Interviewer: The target is a DNA-binding protein from Streptomyces, with this sequence: MAEETTQQVGPWLVRAVWGAGPFPMELHITTDDAEAAAHGITQTVLREVQLNRLVAFAGHRLKAVEAADAVADAVMALNTHSTGAKGSLSEDYYRALAEAYSACRAVFMRHPVKYLAEETGRNAGTIRNHLTKARKLGYLEGD

The starting minibinder is: MSKEEQIKILEDILEAQLDFAGNVMRSTVNFLDDLKDAVKAAGGENADEIIEQIDDAIDEAQSNYGITLIKYFEAYKQAVQKVKAQ

In silico complex, binder last:
Amino acid sequence: MAEETTQQVGPWLVRAVWGAGPFPMELHITTDDAEAAAHGITQTVLREVQLNRLVAFAGHRLKAVEAADAVADAVMALNTHSTGAKGSLSEDYYRALAEAYSACRAVFMRHPVKYLAEETGRNAGTIRNHLTKARKLGYLEGD
Amino acid sequence: MSKEEQIKILEDILEAQLDFAGNVMRSTVNFLDDLKDAVKAAGGENADEIIEQIDDAIDEAQSNYGITLIKYFEAYKQAVQKVKAQ
């Protein structure tokens, strides 16, 4: 449910707990190093951890892993519904395409139409036309 | 080797792949962010144009990272299906 990341920064172990948002719900900074523990977590320590970069990147990475897992499932499902030119493409195909396209956007993909064309063995123009139809069928919201 | 043991190996491989890809992405974006900060500090008449190019490179790196993750998950899922079909 809640996702966790752990990173070592010098003597400090940084554990973050993530909810649905881009930043953590919890941040735990600990150490087993006696010298570091004696000094404690100062502003200098927080600066060395580079919290804004570490937290922002860890959050992005966690969301990308979740999105990539979902895209892999969506593309594999899409390919089970793809039929040859002799059979008409089903509404299940257009629904699966819409789901795969939406998932590609969630992983910050710059060129999702190009990617889906490559994965399905279709040209990009065909995928674009199919996405237009998926929107008309109501499976894809107005993007 | 049992199916469960084979799947555990595939999971360990996927975990290593995800970690490696994430570390490469972190290093790339951190470098580009540092470069952008240096360009901002140096200034000059082309600073804004150079910053736009760096931002575009960051976006491309993030897109390539996402595609790499998807391919690792696809390979893992296909391999697990093959193990289960044995």

Designer: Every structure and outcome here comes from computation, not from an assay.

Interviewer: The first trial changes binder Tyr65 to Phe and Phe73 to Ile. Is the predicted effect on affinity enhancing, neutral or detrimental?

Designer: Strongly detrimental. Without its hydroxyl, residue 65 no longer rests on target Ala64. Phe73 covers target Val65, Ala68 and Asp69, whereas Ile73 trades Val65 for Ala72. The binder shifts and loses packing on target Phe57 and His60 too. Only improvements carry forward, so the starting design stays.

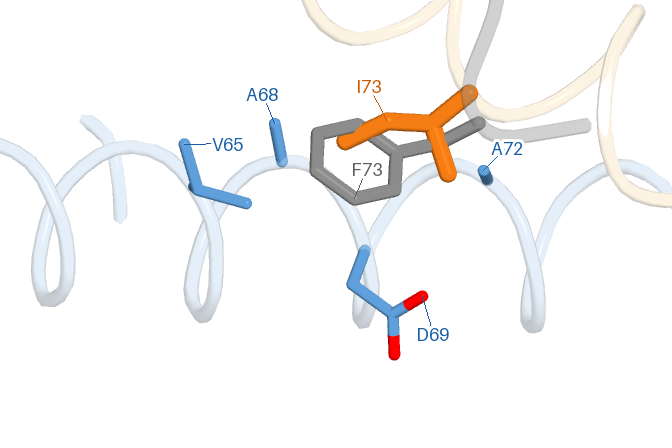
Binder Phe73 to Ile, with the old side chain gray, the new one orange, and target Val65, Ala68, Asp69 and Ala72 blue. In every panel, a dashed line is a polar contact in that particular model; the text follows the consensus of the predictions, so the two can differ.

Interviewer: True or false: changing binder Arg26 to Gln and Tyr65 to Glu is predicted to favor binding.

Designer: False; predicted binding is far weaker. Arg26 originally lies against target Phe57, and Tyr65 against target Ala64. The variant cannot be placed reliably, so a penalty for putting charge beside that alanine is only a guess.

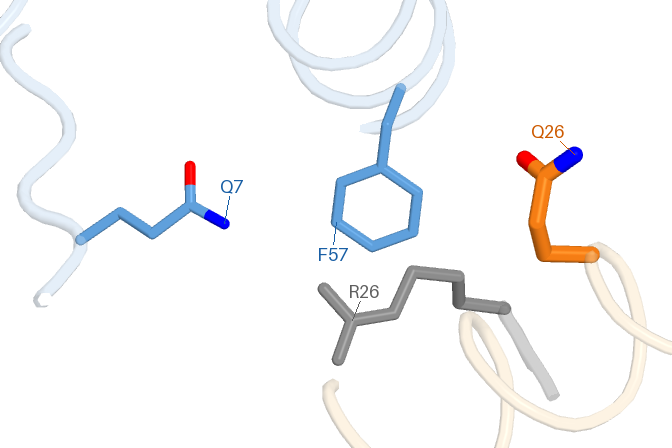
Binder Arg26 to Gln, with target Gln7 and Phe57.

Interviewer: How would you categorise binder Leu18 to Trp with Gln62 to His?

Designer: As sharply reducing predicted affinity. Leu18 only grazes target Arg61 and Val65, while Gln62 sits against target His60. The new rings may crowd the interface, but there is no dependable pose to show it.

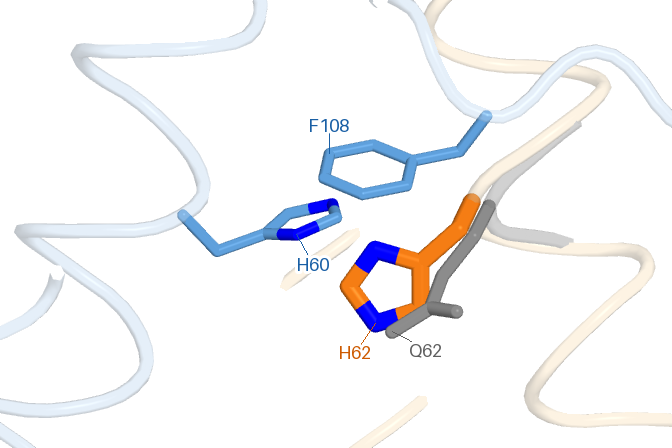
Binder Gln62 to His, laid onto the earlier design's pose, with target His60 and Phe108.

Interviewer: How do you classify binder Ser63 to Asp with Ile70 to Leu?

Designer: Highly detrimental in the prediction, with the binder's placement uncertain. Ser63 normally hydrogen-bonds to the backbone of target Arg110, and Ile70 fits against target Ala68, Val71 and Tyr115. Either the added charge or the altered branching could spoil that fit.

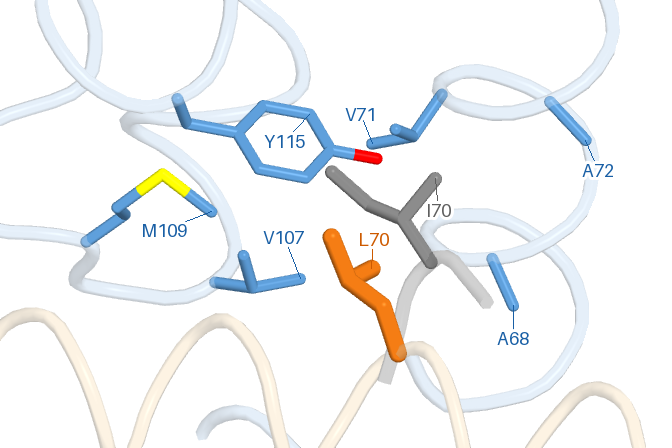
Binder Ile70 to Leu, with target Ala68, Val71, Ala72 and Tyr115.

Interviewer: True or false: binder Asp34 to His with Leu69 to Lys should favor binding.

Designer: False; binding is expected to suffer badly. The pair removes a salt bridge to target Arg53 and puts a charge where leucine meets target Ala64, Val65 and Ala68. Burying lysine there is plausibly costly, though no trustworthy pose emerges.

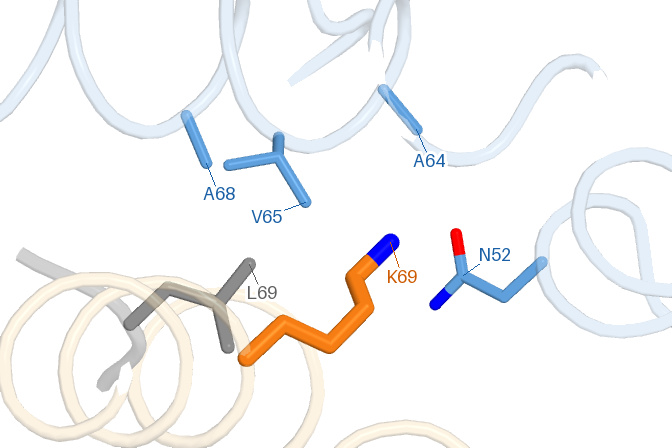
Binder Leu69 to Lys, with target Ala64, Val65 and Ala68.

Interviewer: Which category fits binder Leu69 to Val with Phe73 to Lys?

Designer: Affinity-reducing, by a large predicted margin. The shorter valine hardly reaches target Ala64, Val65 and Ala68. Lys73 gains a salt bridge to target Asp69 but loses the ring's contact with target Val65. The charge pair apparently cannot make up for the lost nonpolar packing.

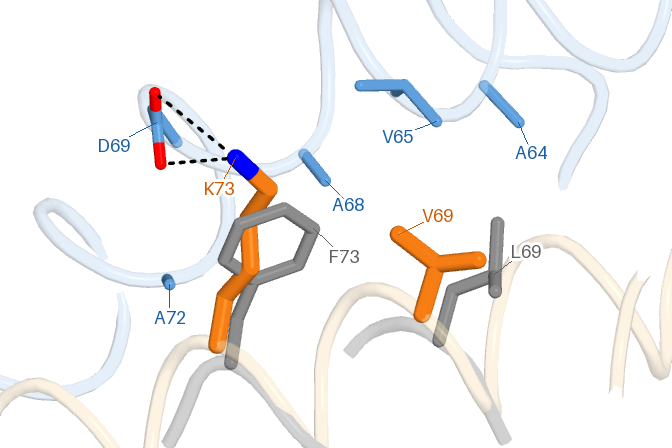
Binder Phe73 to Lys and Leu69 to Val, with target Ala64, Val65, Ala68 and Asp69.

Interviewer: Is binder Asn30 to Leu with Glu60 to Ile enhancing, neutral or detrimental?

Designer: Neutral, as computed. Residue 30 skims target Arg53 either way. Ile60 still lies against target Arg110 but cannot form glutamate's salt bridge, and binder Asp19 loses its bridge to target Arg61. The contacts don't explain why these losses are tolerated.

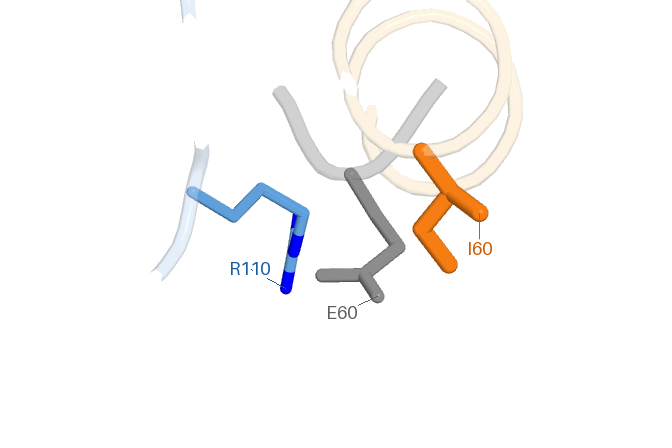
Binder Glu60 to Ile, with target Arg110.

Interviewer: True or false: binder Asp59 to Phe with Glu60 to Arg improves modelled binding.

Designer: False; modelled binding weakens. Phe59 adds packing on target Phe108 and Arg110, where aspartate makes little contact. But Arg60 replaces a salt bridge to target Arg110 with a like charge, and binder Ile67 leaves target Tyr115. Those costs may outweigh the new packing.

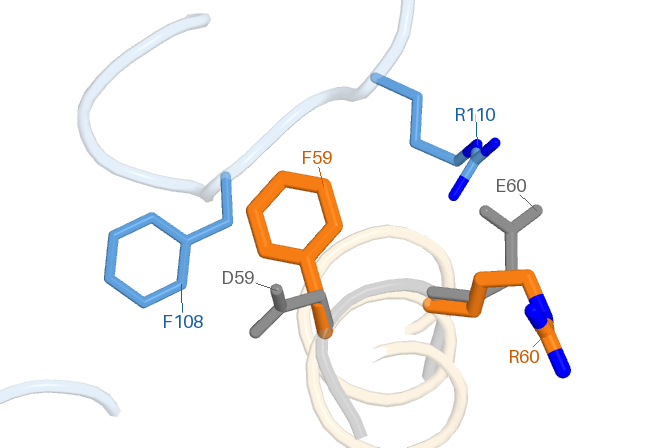
Binder Asp59 to Phe and Glu60 to Arg, with the old binder laid onto the new pose beside target Phe108 and Arg110.

Interviewer: Categorise binder Asp34 to Ser with Ile67 to Ala.

Designer: Predicted to reduce affinity. Both shorter side chains fall out of contact, giving up the salt bridge from residue 34 to target Arg53 and the packing of residue 67 on target Met109 and Tyr115. Binder Asp56 also loses its bridge to target Arg110. Either change could be responsible.

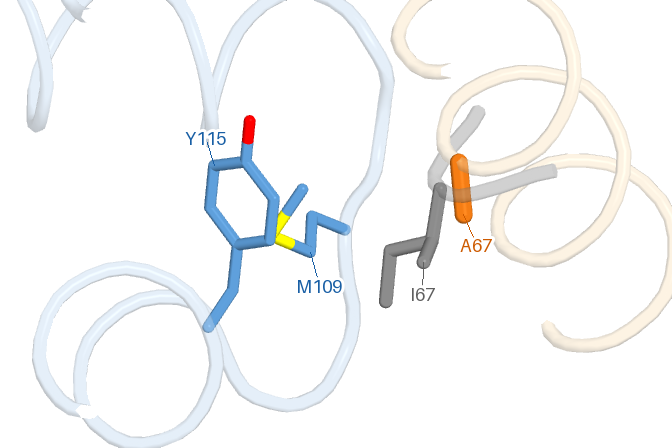
Binder Ile67 to Ala, with target Met109 and Tyr115.

Interviewer: Classify the effect of binder Arg26 to Gln with Asp59 to Ala.

Designer: Enhancing, by prediction, and this becomes the best design so far. Gln26 keeps the contact with target Phe57 and hydrogen-bonds to target Arg61, where arginine puts two positive charges close together. Ala59 settles against target Arg110, which aspartate only brushes. On the binder's first helix, Met25 gains contact with target Arg61, while Val29 and Asn30 reach target Phe57. Relieving repulsion may let that helix sit closer, though both changes could contribute.

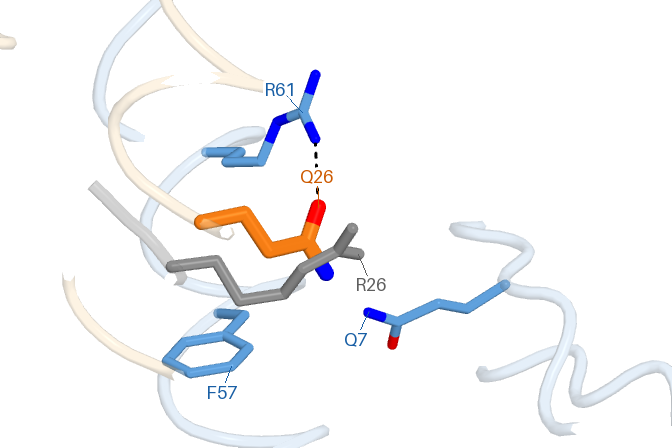
Binder Arg26 to Gln, with target Gln7, Phe57 and Arg61.

Interviewer: True or false: relative to that design, binder Asn23 to Asp with Leu35 to Lys favors predicted binding.

Designer: False; predicted binding is about the same, so neither is kept. Residue 23 exchanges a hydrogen bond to target Arg61 for a salt bridge, perhaps an even trade given the cost of stripping water from a charge. Residue 35 has no lasting target contact in either form.

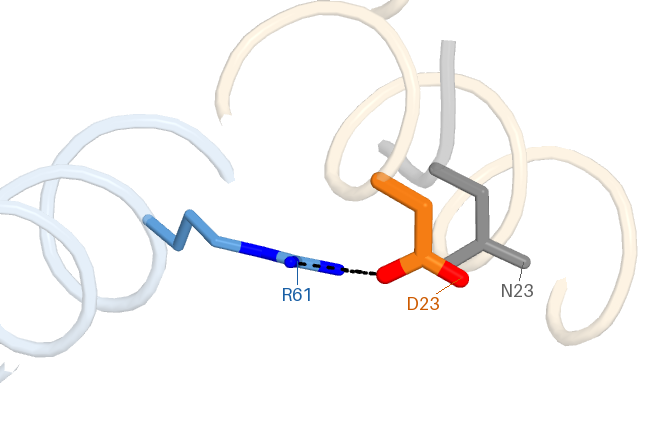
Binder Asn23 to Asp, with target Arg61.

Interviewer: Where does binder Glu60 to Asp with Phe73 to Val fall?

Designer: It greatly reduces computed affinity. Asp60 preserves the salt bridge to target Arg110. Val73, however, touches only target Ala72, abandoning Val65, Ala68 and Asp69. That makes the missing ring the likelier cause, although binder Asp37 also loses a bridge to target Arg53.

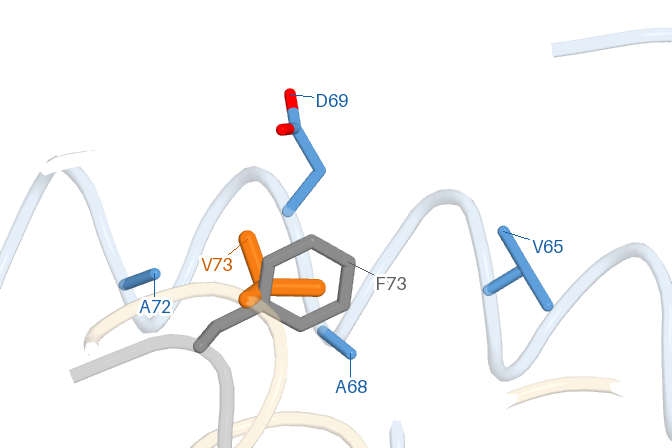
Binder Phe73 to Val, with target Val65, Ala68, Asp69 and Ala72.

Interviewer: Is binder Ala59 to Asp with Ser63 to Asn enhancing, neutral or detrimental?

Designer: Neutral in the prediction, so Ala59 and Ser63 stay. Asp59 again scarcely meets target Arg110, while Asn63 keeps serine's hydrogen bond to that residue's backbone. This hints that binder Gln26 matters more to the earlier gain, but Asn63 could be masking a loss.

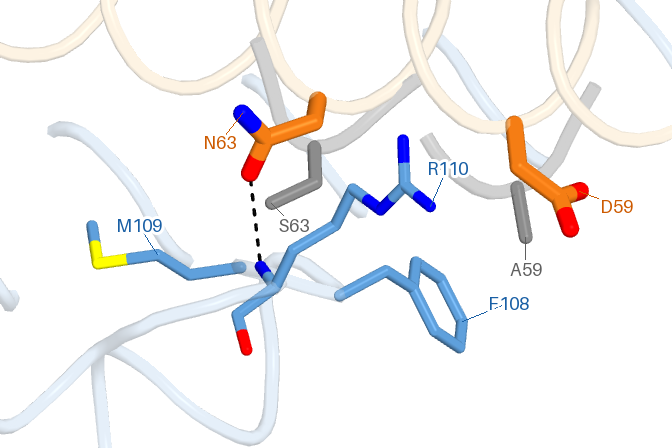
Binder Ser63 to Asn and Ala59 to Asp, with target Phe108, Met109 and Arg110.

Interviewer: True or false: binder Ile70 to Tyr with Phe73 to His is expected to favor binding.

Designer: False; expected binding is much poorer. Ile70 nestles against target Ala68 and Val71, next to the patch under binder Phe73. Tyrosine may be too bulky and histidine too polar there, but the variant's pose is too uncertain to tell.

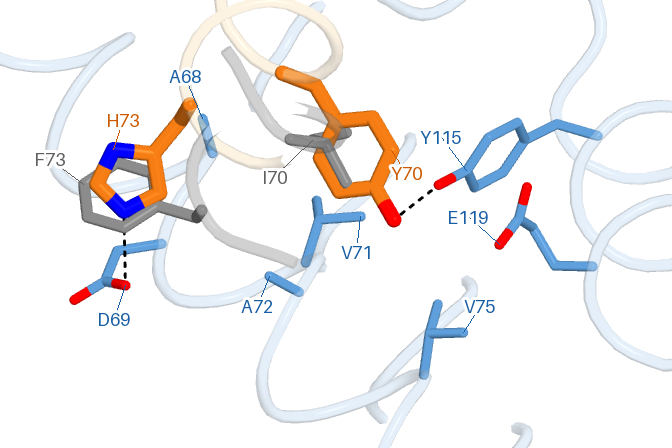
Binder Ile70 to Tyr and Phe73 to His, with target Ala68, Asp69, Val71 and Tyr115.

Interviewer: How would you categorise binder Asp33 to Leu with Gly66 to Ala?

Designer: As enhancing predicted affinity, so both join the best design so far. Asp33 just brushes target Arg53 and Phe57, whereas leucine lies against that arginine, whose long side chain offers nonpolar surface. Ala66 turns glycine's marginal contact with target Val107 into packing. Both new residues also favor helices, which may help, but their contributions cannot be separated.

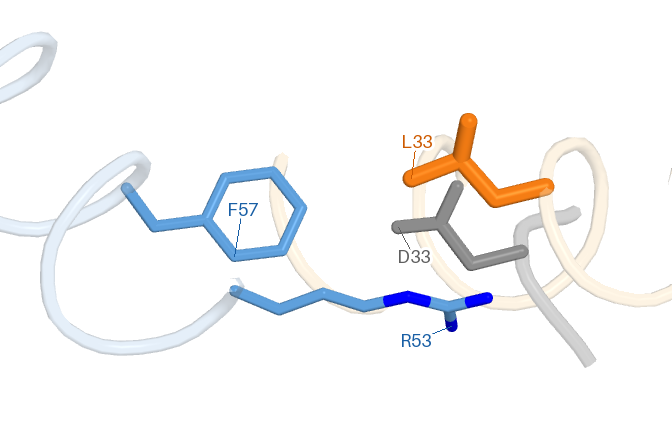
Binder Asp33 to Leu, with target Arg53 and Phe57.

Interviewer: On that design, classify binder Asp19 to Asn with Phe73 to Lys.

Designer: Detrimental to modelled affinity. Asn19 retains a backbone hydrogen bond with target Arg61 but loses the salt bridge. Lys73 still reaches target Val65, Ala68 and Asp69, adding a bridge to the last, while binder Gln26 loses a hydrogen bond to target Gln7. A flexible, charged chain may cover that patch less well than a ring.

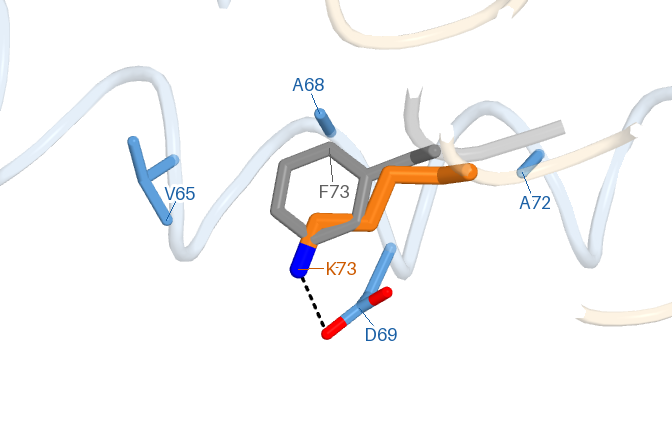
Binder Phe73 to Lys, with target Val65, Ala68, Asp69 and Ala72.

Interviewer: True or false: binder Asp56 to Ser with Ile67 to Gly strengthens computed binding.

Designer: False; computed binding is weaker. Ser56 loses aspartate's salt bridge and backbone hydrogen bond with target Arg110, and binder Ala59, Glu60 and Ser63 lose interactions with it too. Gly67 has no side chain to lay on target Met109 and Tyr115, and may loosen the helix. New contacts from binder Ile70 and Glu74 to that tyrosine apparently don't compensate.

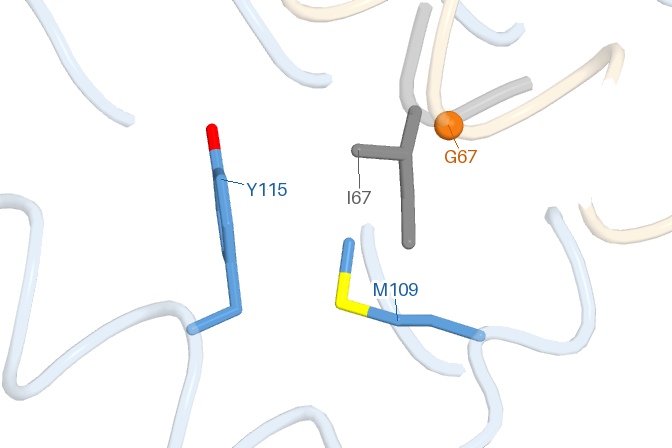
Binder Ile67 to Gly, with target Met109 and Tyr115.

Interviewer: Which category fits binder Asp19 to Asn with Asp34 to Asn?

Designer: Affinity-neutral, as predicted, so neither is kept. The salt bridges to target Arg61 and Arg53 become hydrogen bonds, which seem sufficient. Tolerance of Asn19 here also points toward binder Lys73 as the problem in their shared trial.

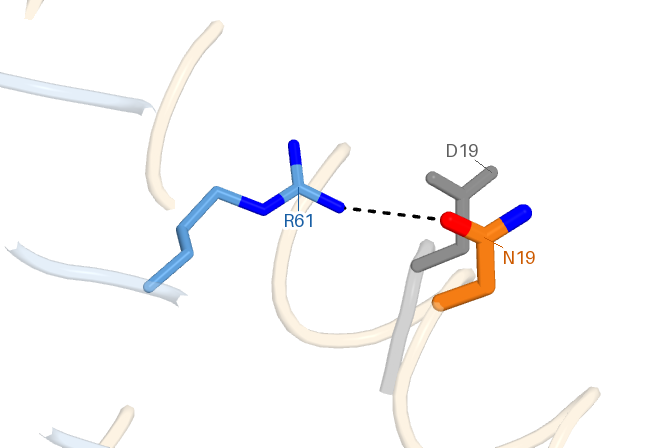
Binder Asp19 to Asn, with target Arg61.

Interviewer: Which design is best overall?

Designer: The binder carrying Arg26 to Gln, Asp33 to Leu, Asp59 to Ala and Gly66 to Ala, which is predicted to bind far better than the start. Its sequence is: MSKEEQIKILEDILEAQLDFAGNVMQSTVNFLLDLKDAVKAAGGENADEIIEQIDDAIAEAQSNYAITLIKYFEAYKQAVQKVKAQ

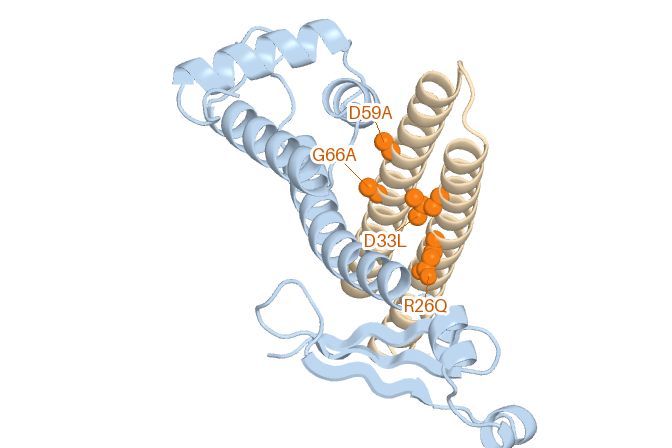
The whole final complex, with the target pale blue, the binder pale orange and the side chains that differ from the start as orange spheres.

Interviewer: What does this target want from a binder?

Designer: The predictions favor a nonpolar face on the binder's second helix, with Leu69, Ile70 and an aromatic Phe73 covering the target helix from Ala64 to Ala72. Beside them, binder Tyr65 meets target Ala64, a small Ala66 meets target Val107, and a bulkier Ile67 reaches target Met109 and Tyr115.

Around that core, they favor polar partners and packing for the target's arginines. Binder Asp19, Asn23 and a neutral Gln26 engage target Arg61. Binder Leu33, Asp34 and Asp37 engage target Arg53, and binder Asp56, Ala59, Glu60 and Ser63 surround target Arg110. Some salt bridges appear dispensable, since asparagine serves at binder positions 19 and 34.

Because the changes come in pairs, advice on single positions remains an inference. Still, the predictions argue against replacing binder Phe73, shrinking or charging the nonpolar core, and placing positive charge beside target Arg61 or Arg110.